User: The target is an SCP2 domain-containing protein from a Candidatus Lokiarchaeota archaeon.

Target sequence: MDKKEFQVKMLFYLMLKSLDEIVKVDEELQEEMEDFKAKIQWKIGNFTGYQVFKDGKYSWVIDKEIEDPDVTMTIRDLDVAKDFFTGELDGTSAYMSGVLQIEGNLLLTMTYNSLAEYIIDYLKPLIEG

Starting minibinder: SEEDEEELEEAYEEVEDVLSRVIFKGEKPSEDDIETMRRFKRLAAKAGDKASKEVRNALDAVEELLALQ

All structures and outcomes here are computed predictions, with nothing measured in a lab.

In the first round, what's the predicted binding outcome of the binder mutation Leu65His?

Model: A reduction, so the starting design remains the incumbent, the best so far. Histidine puts a polar ring in place of a greasy side chain on helix 3. Neither version is placed reliably on the target, so contacts cannot explain the drop.

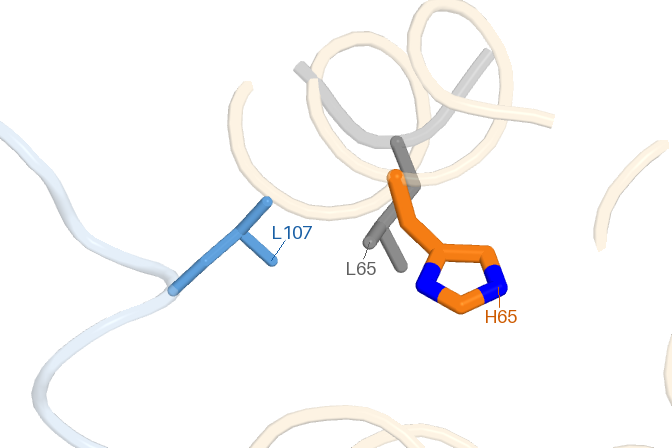
Leu65His near target Leu107, with the old side chain gray, the new one orange and the target blue. Each close-up shows one of several predicted models, with close polar atoms joined by dashes; only those that persist from model to model count as bonds in the text.

User: Is Leu19Lys expected to be affinity-enhancing or affinity-reducing?

Model: Expected to be reducing, so leucine stays. The binding geometry is uncertain before and after, but a charge at this helix 1 position may disrupt hydrophobic packing.

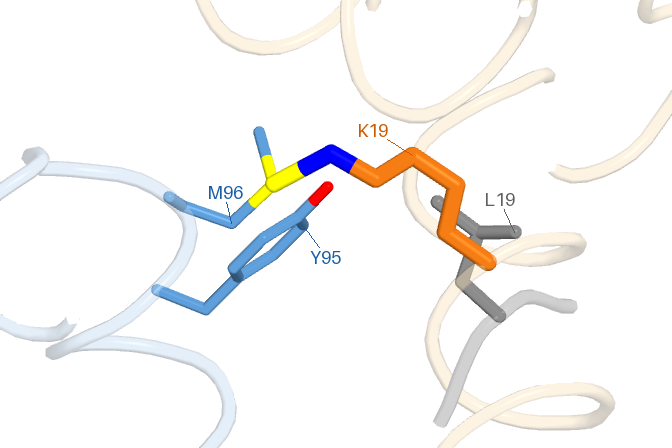
Leu19Lys with target Tyr95 and Met96.

User: Does predicted binding survive Phe24Gln intact?

Model: No, it weakens, and the mutation is discarded. Helix 1 trades an aromatic ring for a polar amide. That may remove useful nonpolar surface, though neither complex is modelled firmly enough to tell.

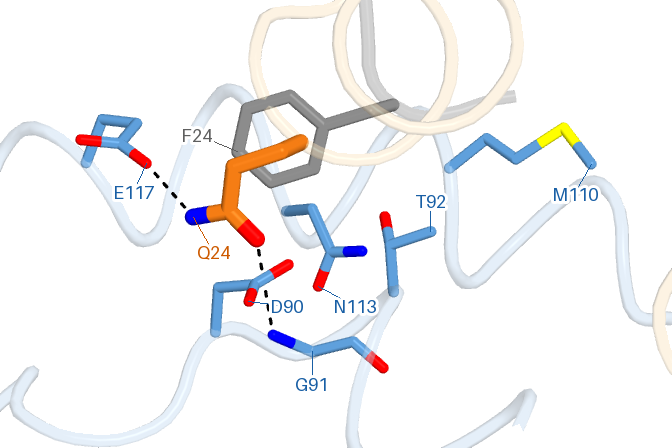
Phe24Gln with target residues including Gly91, Thr92, Met110 and Asn113.

User: I'm tempted to drop Leu65Gln from the panel. Would that mean missing a better binder?

Model: No, drop it; predicted binding declines. Again there are no dependable contacts to compare, but two polar replacements faring worse suggest that position 65 prefers a hydrophobic residue.

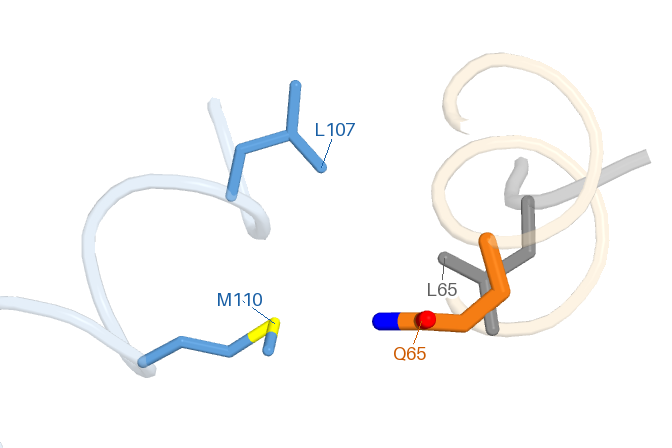
Leu65Gln with target Leu107 and Met110.

User: What's the computed binding outcome of Glu64Gln?

Model: An improvement, making this the new incumbent. With glutamate the binder has no clear placement; now it settles on the target, with Gln64 on helix 3 against target Leu106. Glutamine keeps the size but removes the charge, which plausibly suits a hydrophobic neighbor.

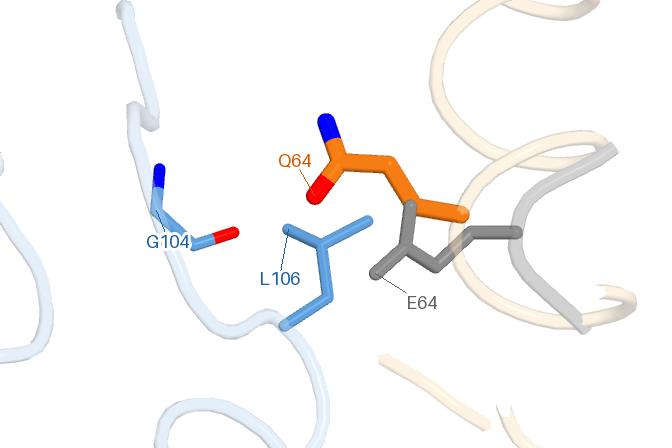
Glu64Gln with target Gly104 and Leu106.

User: Are Ala61Met and Leu68Gln together expected to enhance or reduce affinity?

Model: They are expected to reduce it, so neither is kept. On the incumbent's helix 3, Ala61 rests against target Tyr95 and Leu68 against target Leu107, while the mutant has no reliable placement. Methionine may crowd the tyrosine, or glutamine may suit the leucine poorly; this round cannot separate the two.

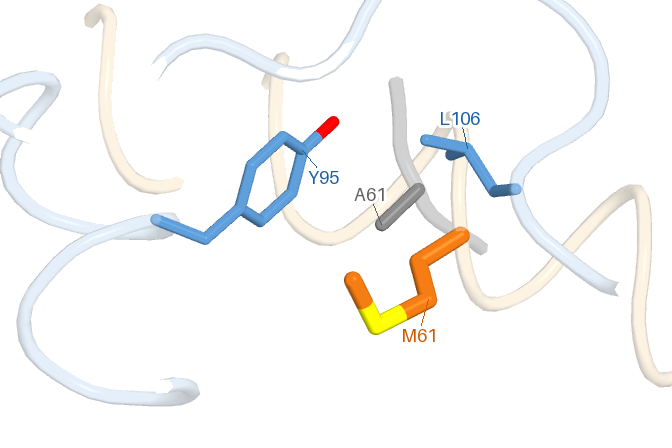
Ala61Met with target Tyr95 and Leu106.

User: Does modelled binding survive Val22Tyr with Gly26Ala?

Model: No, it weakens, and the incumbent stands. Val22 on helix 1 and Gly26 in the following loop only graze target Met110, and after the change the docking becomes uncertain. The bulky ring might not fit, or the loop might need glycine's flexibility.

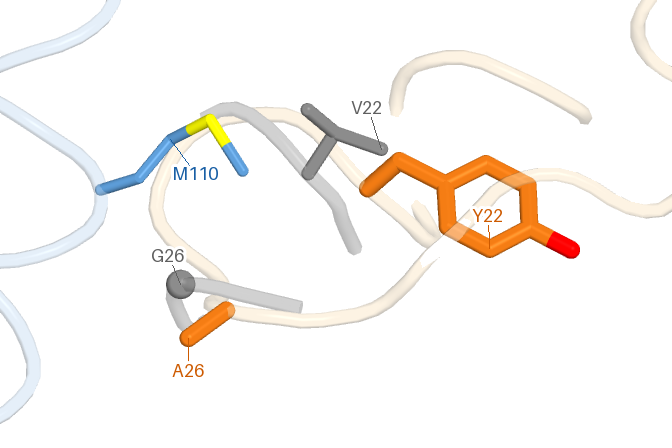
Val22Tyr and Gly26Ala with target Met110.

User: Would dropping Leu68Ala mean missing a better binder?

Model: Yes, keep it; it is predicted to bind better and joins the incumbent. Both side chains touch target Leu107 from the end of helix 3, so the contacts don't explain the gain. Perhaps a methyl group fits there more easily while staying nonpolar.

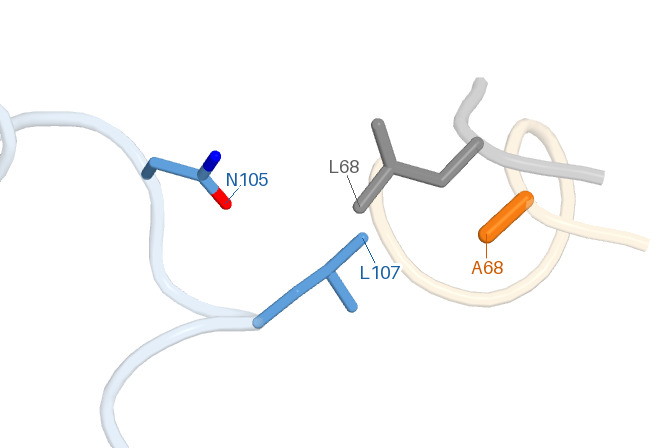
Leu68Ala with target Asn105 and Leu107.

User: What's the predicted binding outcome of Ser1Gly plus Ile23Leu?

Model: An improvement, and both carry forward. On helix 1, Ile23 contacts target Met110 and hydrogen-bonds through its backbone to target Asn113. Leu23 loses that bond but reaches both Leu106 and Met110 on the target, so its branching may fit this greasy patch better. Position 1, at the binder's tip, makes no lasting contact either way. Leucine is the likelier cause, though it isn't tested alone.

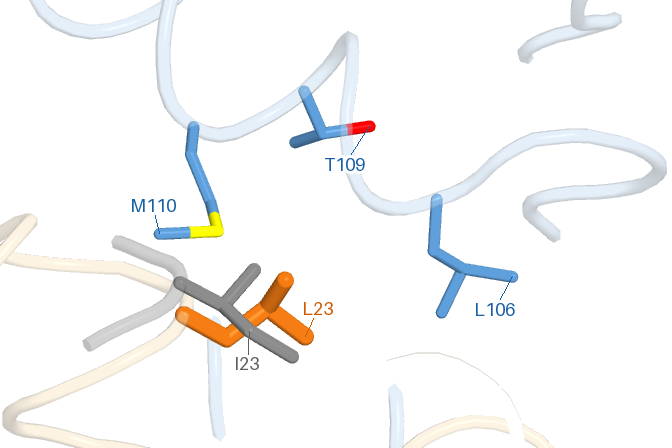
Ile23Leu with target Leu106, Thr109 and Met110.

User: Is Lys53Leu with Asp60Lys expected to be affinity-enhancing or affinity-reducing?

Model: Expected to be enhancing, and both helix 3 mutations enter the incumbent. Lys53 hydrogen-bonds to the backbone of target Ser97, whereas Leu53 just brushes target Met96 and Ser97. Asp60 skims target Tyr95 and Leu106, whereas Lys60 forms a salt bridge with target Glu103. The new charge pairing may outweigh the lost hydrogen bond, but either mutation could contribute.

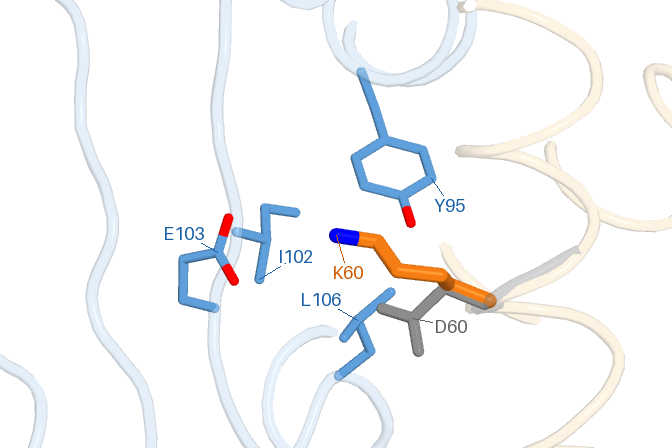
Asp60Lys with target Tyr95, Ile102, Glu103 and Leu106.

User: Does predicted binding come through Tyr12Phe and Leu23Ile intact?

Model: No, it weakens, so helix 1 keeps Tyr12 and Leu23. Either ring at position 12 lies against target Met96. Returning to isoleucine gives up the packing with target Leu106 and restores the backbone bond to target Asn113. Both rounds involving position 23 thus favor leucine, although each includes a second mutation.

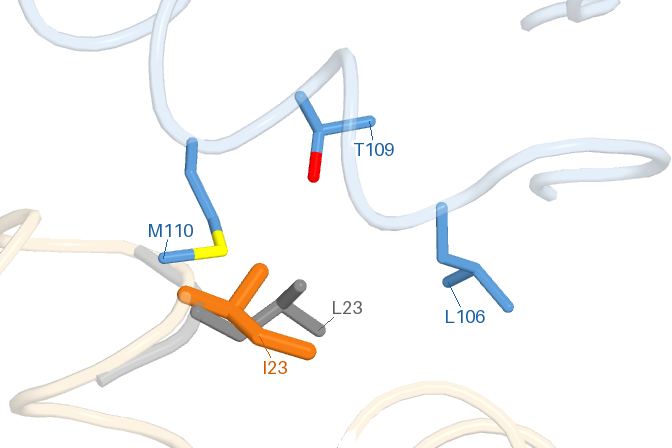
Leu23Ile with target Leu106, Thr109 and Met110.

User: I'm tempted to skip Asp4Glu. Would I miss a better binder?

Model: No, it is predicted to bind about the same, so Asp4 stays. This early helix 1 position keeps its charge and has no steady contact in either form. Binder Tyr12 loses its contact with target Met96, at no evident cost.

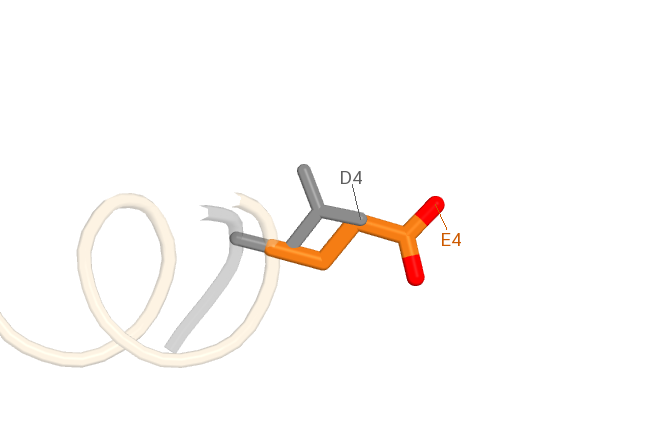
Asp4Glu, with no target residue close enough to draw.

User: What's the modelled binding outcome of Glu16Ala with Glu54Ser?

Model: No meaningful shift, and neither is adopted. Both glutamates lean on target Met96. Afterward, Ala16 on helix 1 only grazes target Thr92 and Met96, while Ser54 on helix 3 hydrogen-bonds to that methionine's backbone. The new bond may offset the lost packing, or neither glutamate may matter much.

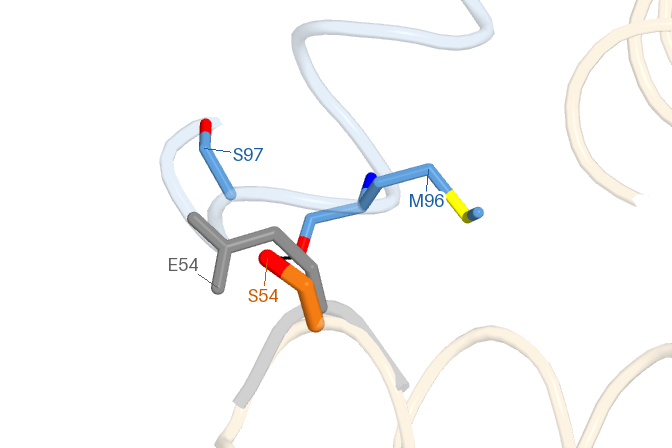
Glu54Ser with target Met96 and Ser97.

User: Is Ala45Arg expected to enhance affinity or reduce it?

Model: It is expected to do neither, so the incumbent holds. Position 45 is on helix 2, where neither residue engages the target, which probably explains the tolerance for a long, charged side chain. Binder Tyr12 again slips off target Met96.

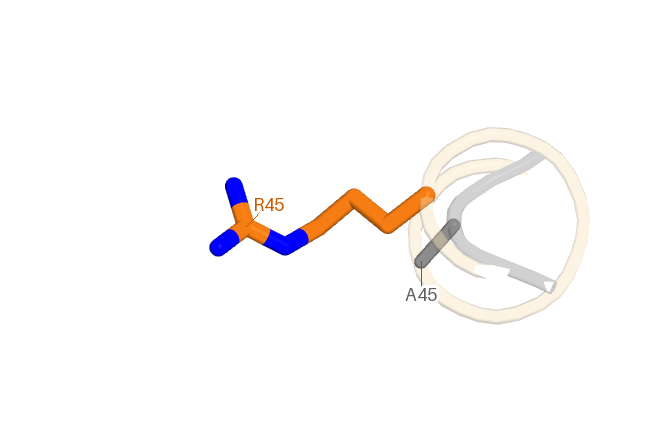
Ala45Arg, with no target residue near enough to show.

User: Does computed binding survive Glu16Ser plus Phe24Met?

Model: Yes, intact, though without a gain neither is kept. Ser16 only brushes target Thr92 and Met96, where Glu16 presses on the methionine. Phe24 nestles among target Gly91, Thr92, Tyr95, Ile102 and Thr109, with a backbone hydrogen bond to Asn113; Met24 retains only the Gly91 contact. Binder Ala61 also leaves target Tyr95. In possible compensation, binder Val22 settles against target Met110, and the backbone of binder Leu23 bonds to target Asn113.

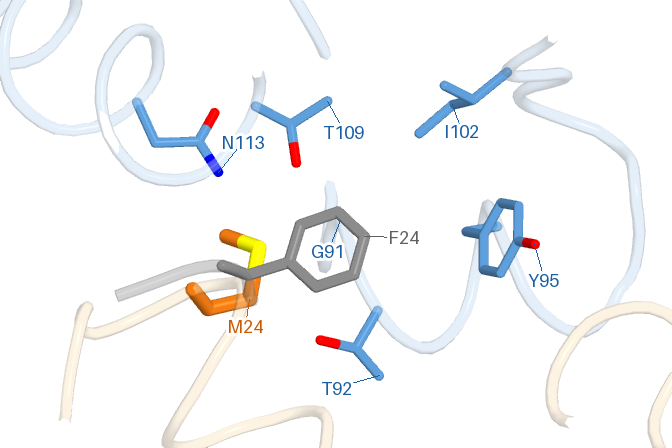
Phe24Met with target Gly91, Thr92, Tyr95, Ile102, Thr109 and Asn113.

User: Would leaving Glu7Ala off the panel mean missing a better binder?

Model: No, predicted binding is about the same, and Glu7 stays. Neither residue makes a stable target contact from this part of helix 1, so the charge appears dispensable.

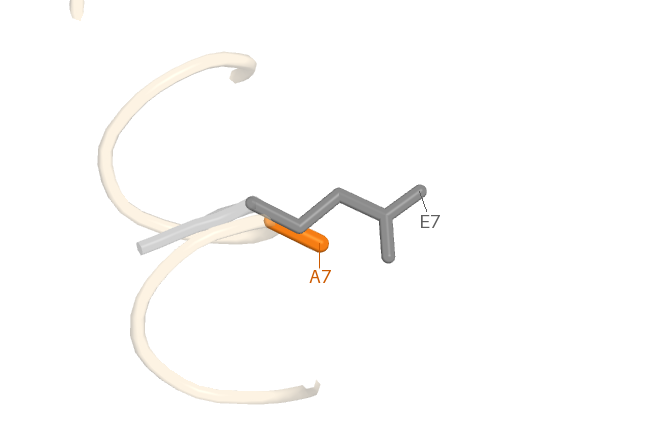
Glu7Ala, with no target residue within drawing range.

User: Which design is best overall, and what does this target want from a binder?

Model: The best carries Ser1Gly, Ile23Leu, Lys53Leu, Asp60Lys, Glu64Gln and Leu68Ala. It is predicted to bind far better than the start, with a confidently modelled interface.

Final sequence: GEEDEEELEEAYEEVEDVLSRVLFKGEKPSEDDIETMRRFKRLAAKAGDKASLEVRNALKAVEQLLAAQ

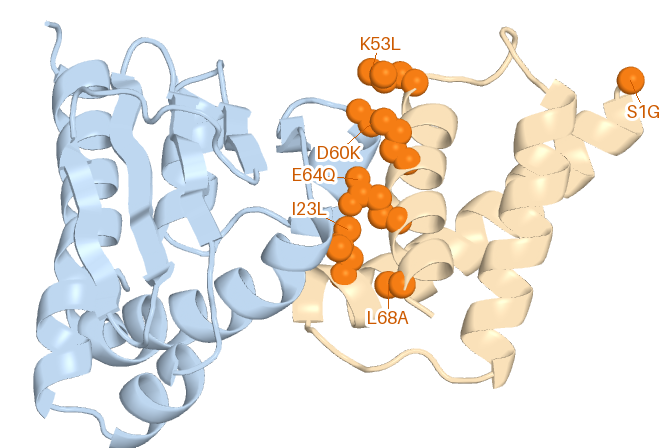
The whole final complex, with the target pale blue, the binder pale orange and side chains that differ from the start as orange spheres.

The predictions favor a largely hydrophobic face on binder helices 1 and 3. On helix 1, Leu19 meets target Met96, Leu23 meets target Leu106, and Phe24 sits among target Thr92, Tyr95, Ile102 and Thr109. Position 24 seems to want a large nonpolar residue, with methionine tolerated alongside Glu16Ser. On helix 3, the small Ala58 and Ala61 lie against target Met96 and Tyr95 respectively, and Leu65 covers target Leu107. Alanine is preferred to leucine at 68.

Polar binder residues complete the modelled interface. Neutral Gln64 packs against target Leu106 and Leu107 and hydrogen-bonds to the target backbone at Gly104 and Leu106. Positive Lys60 pairs with target Glu103, Ser20 bonds to target Thr92, and Asn57 bonds to the backbone of target Tyr95 and Met96. Binder positions 16 and 54 accept smaller residues, and the changes at 4, 7 and 45 gain nothing.

The predictions disfavor lysine at 19, glutamine at 24, glutamate at 64, and histidine or glutamine at 65. Judging only from paired mutations, they also caution against isoleucine at 23, glutamine at 68, and added bulk at 22, 26 or 61.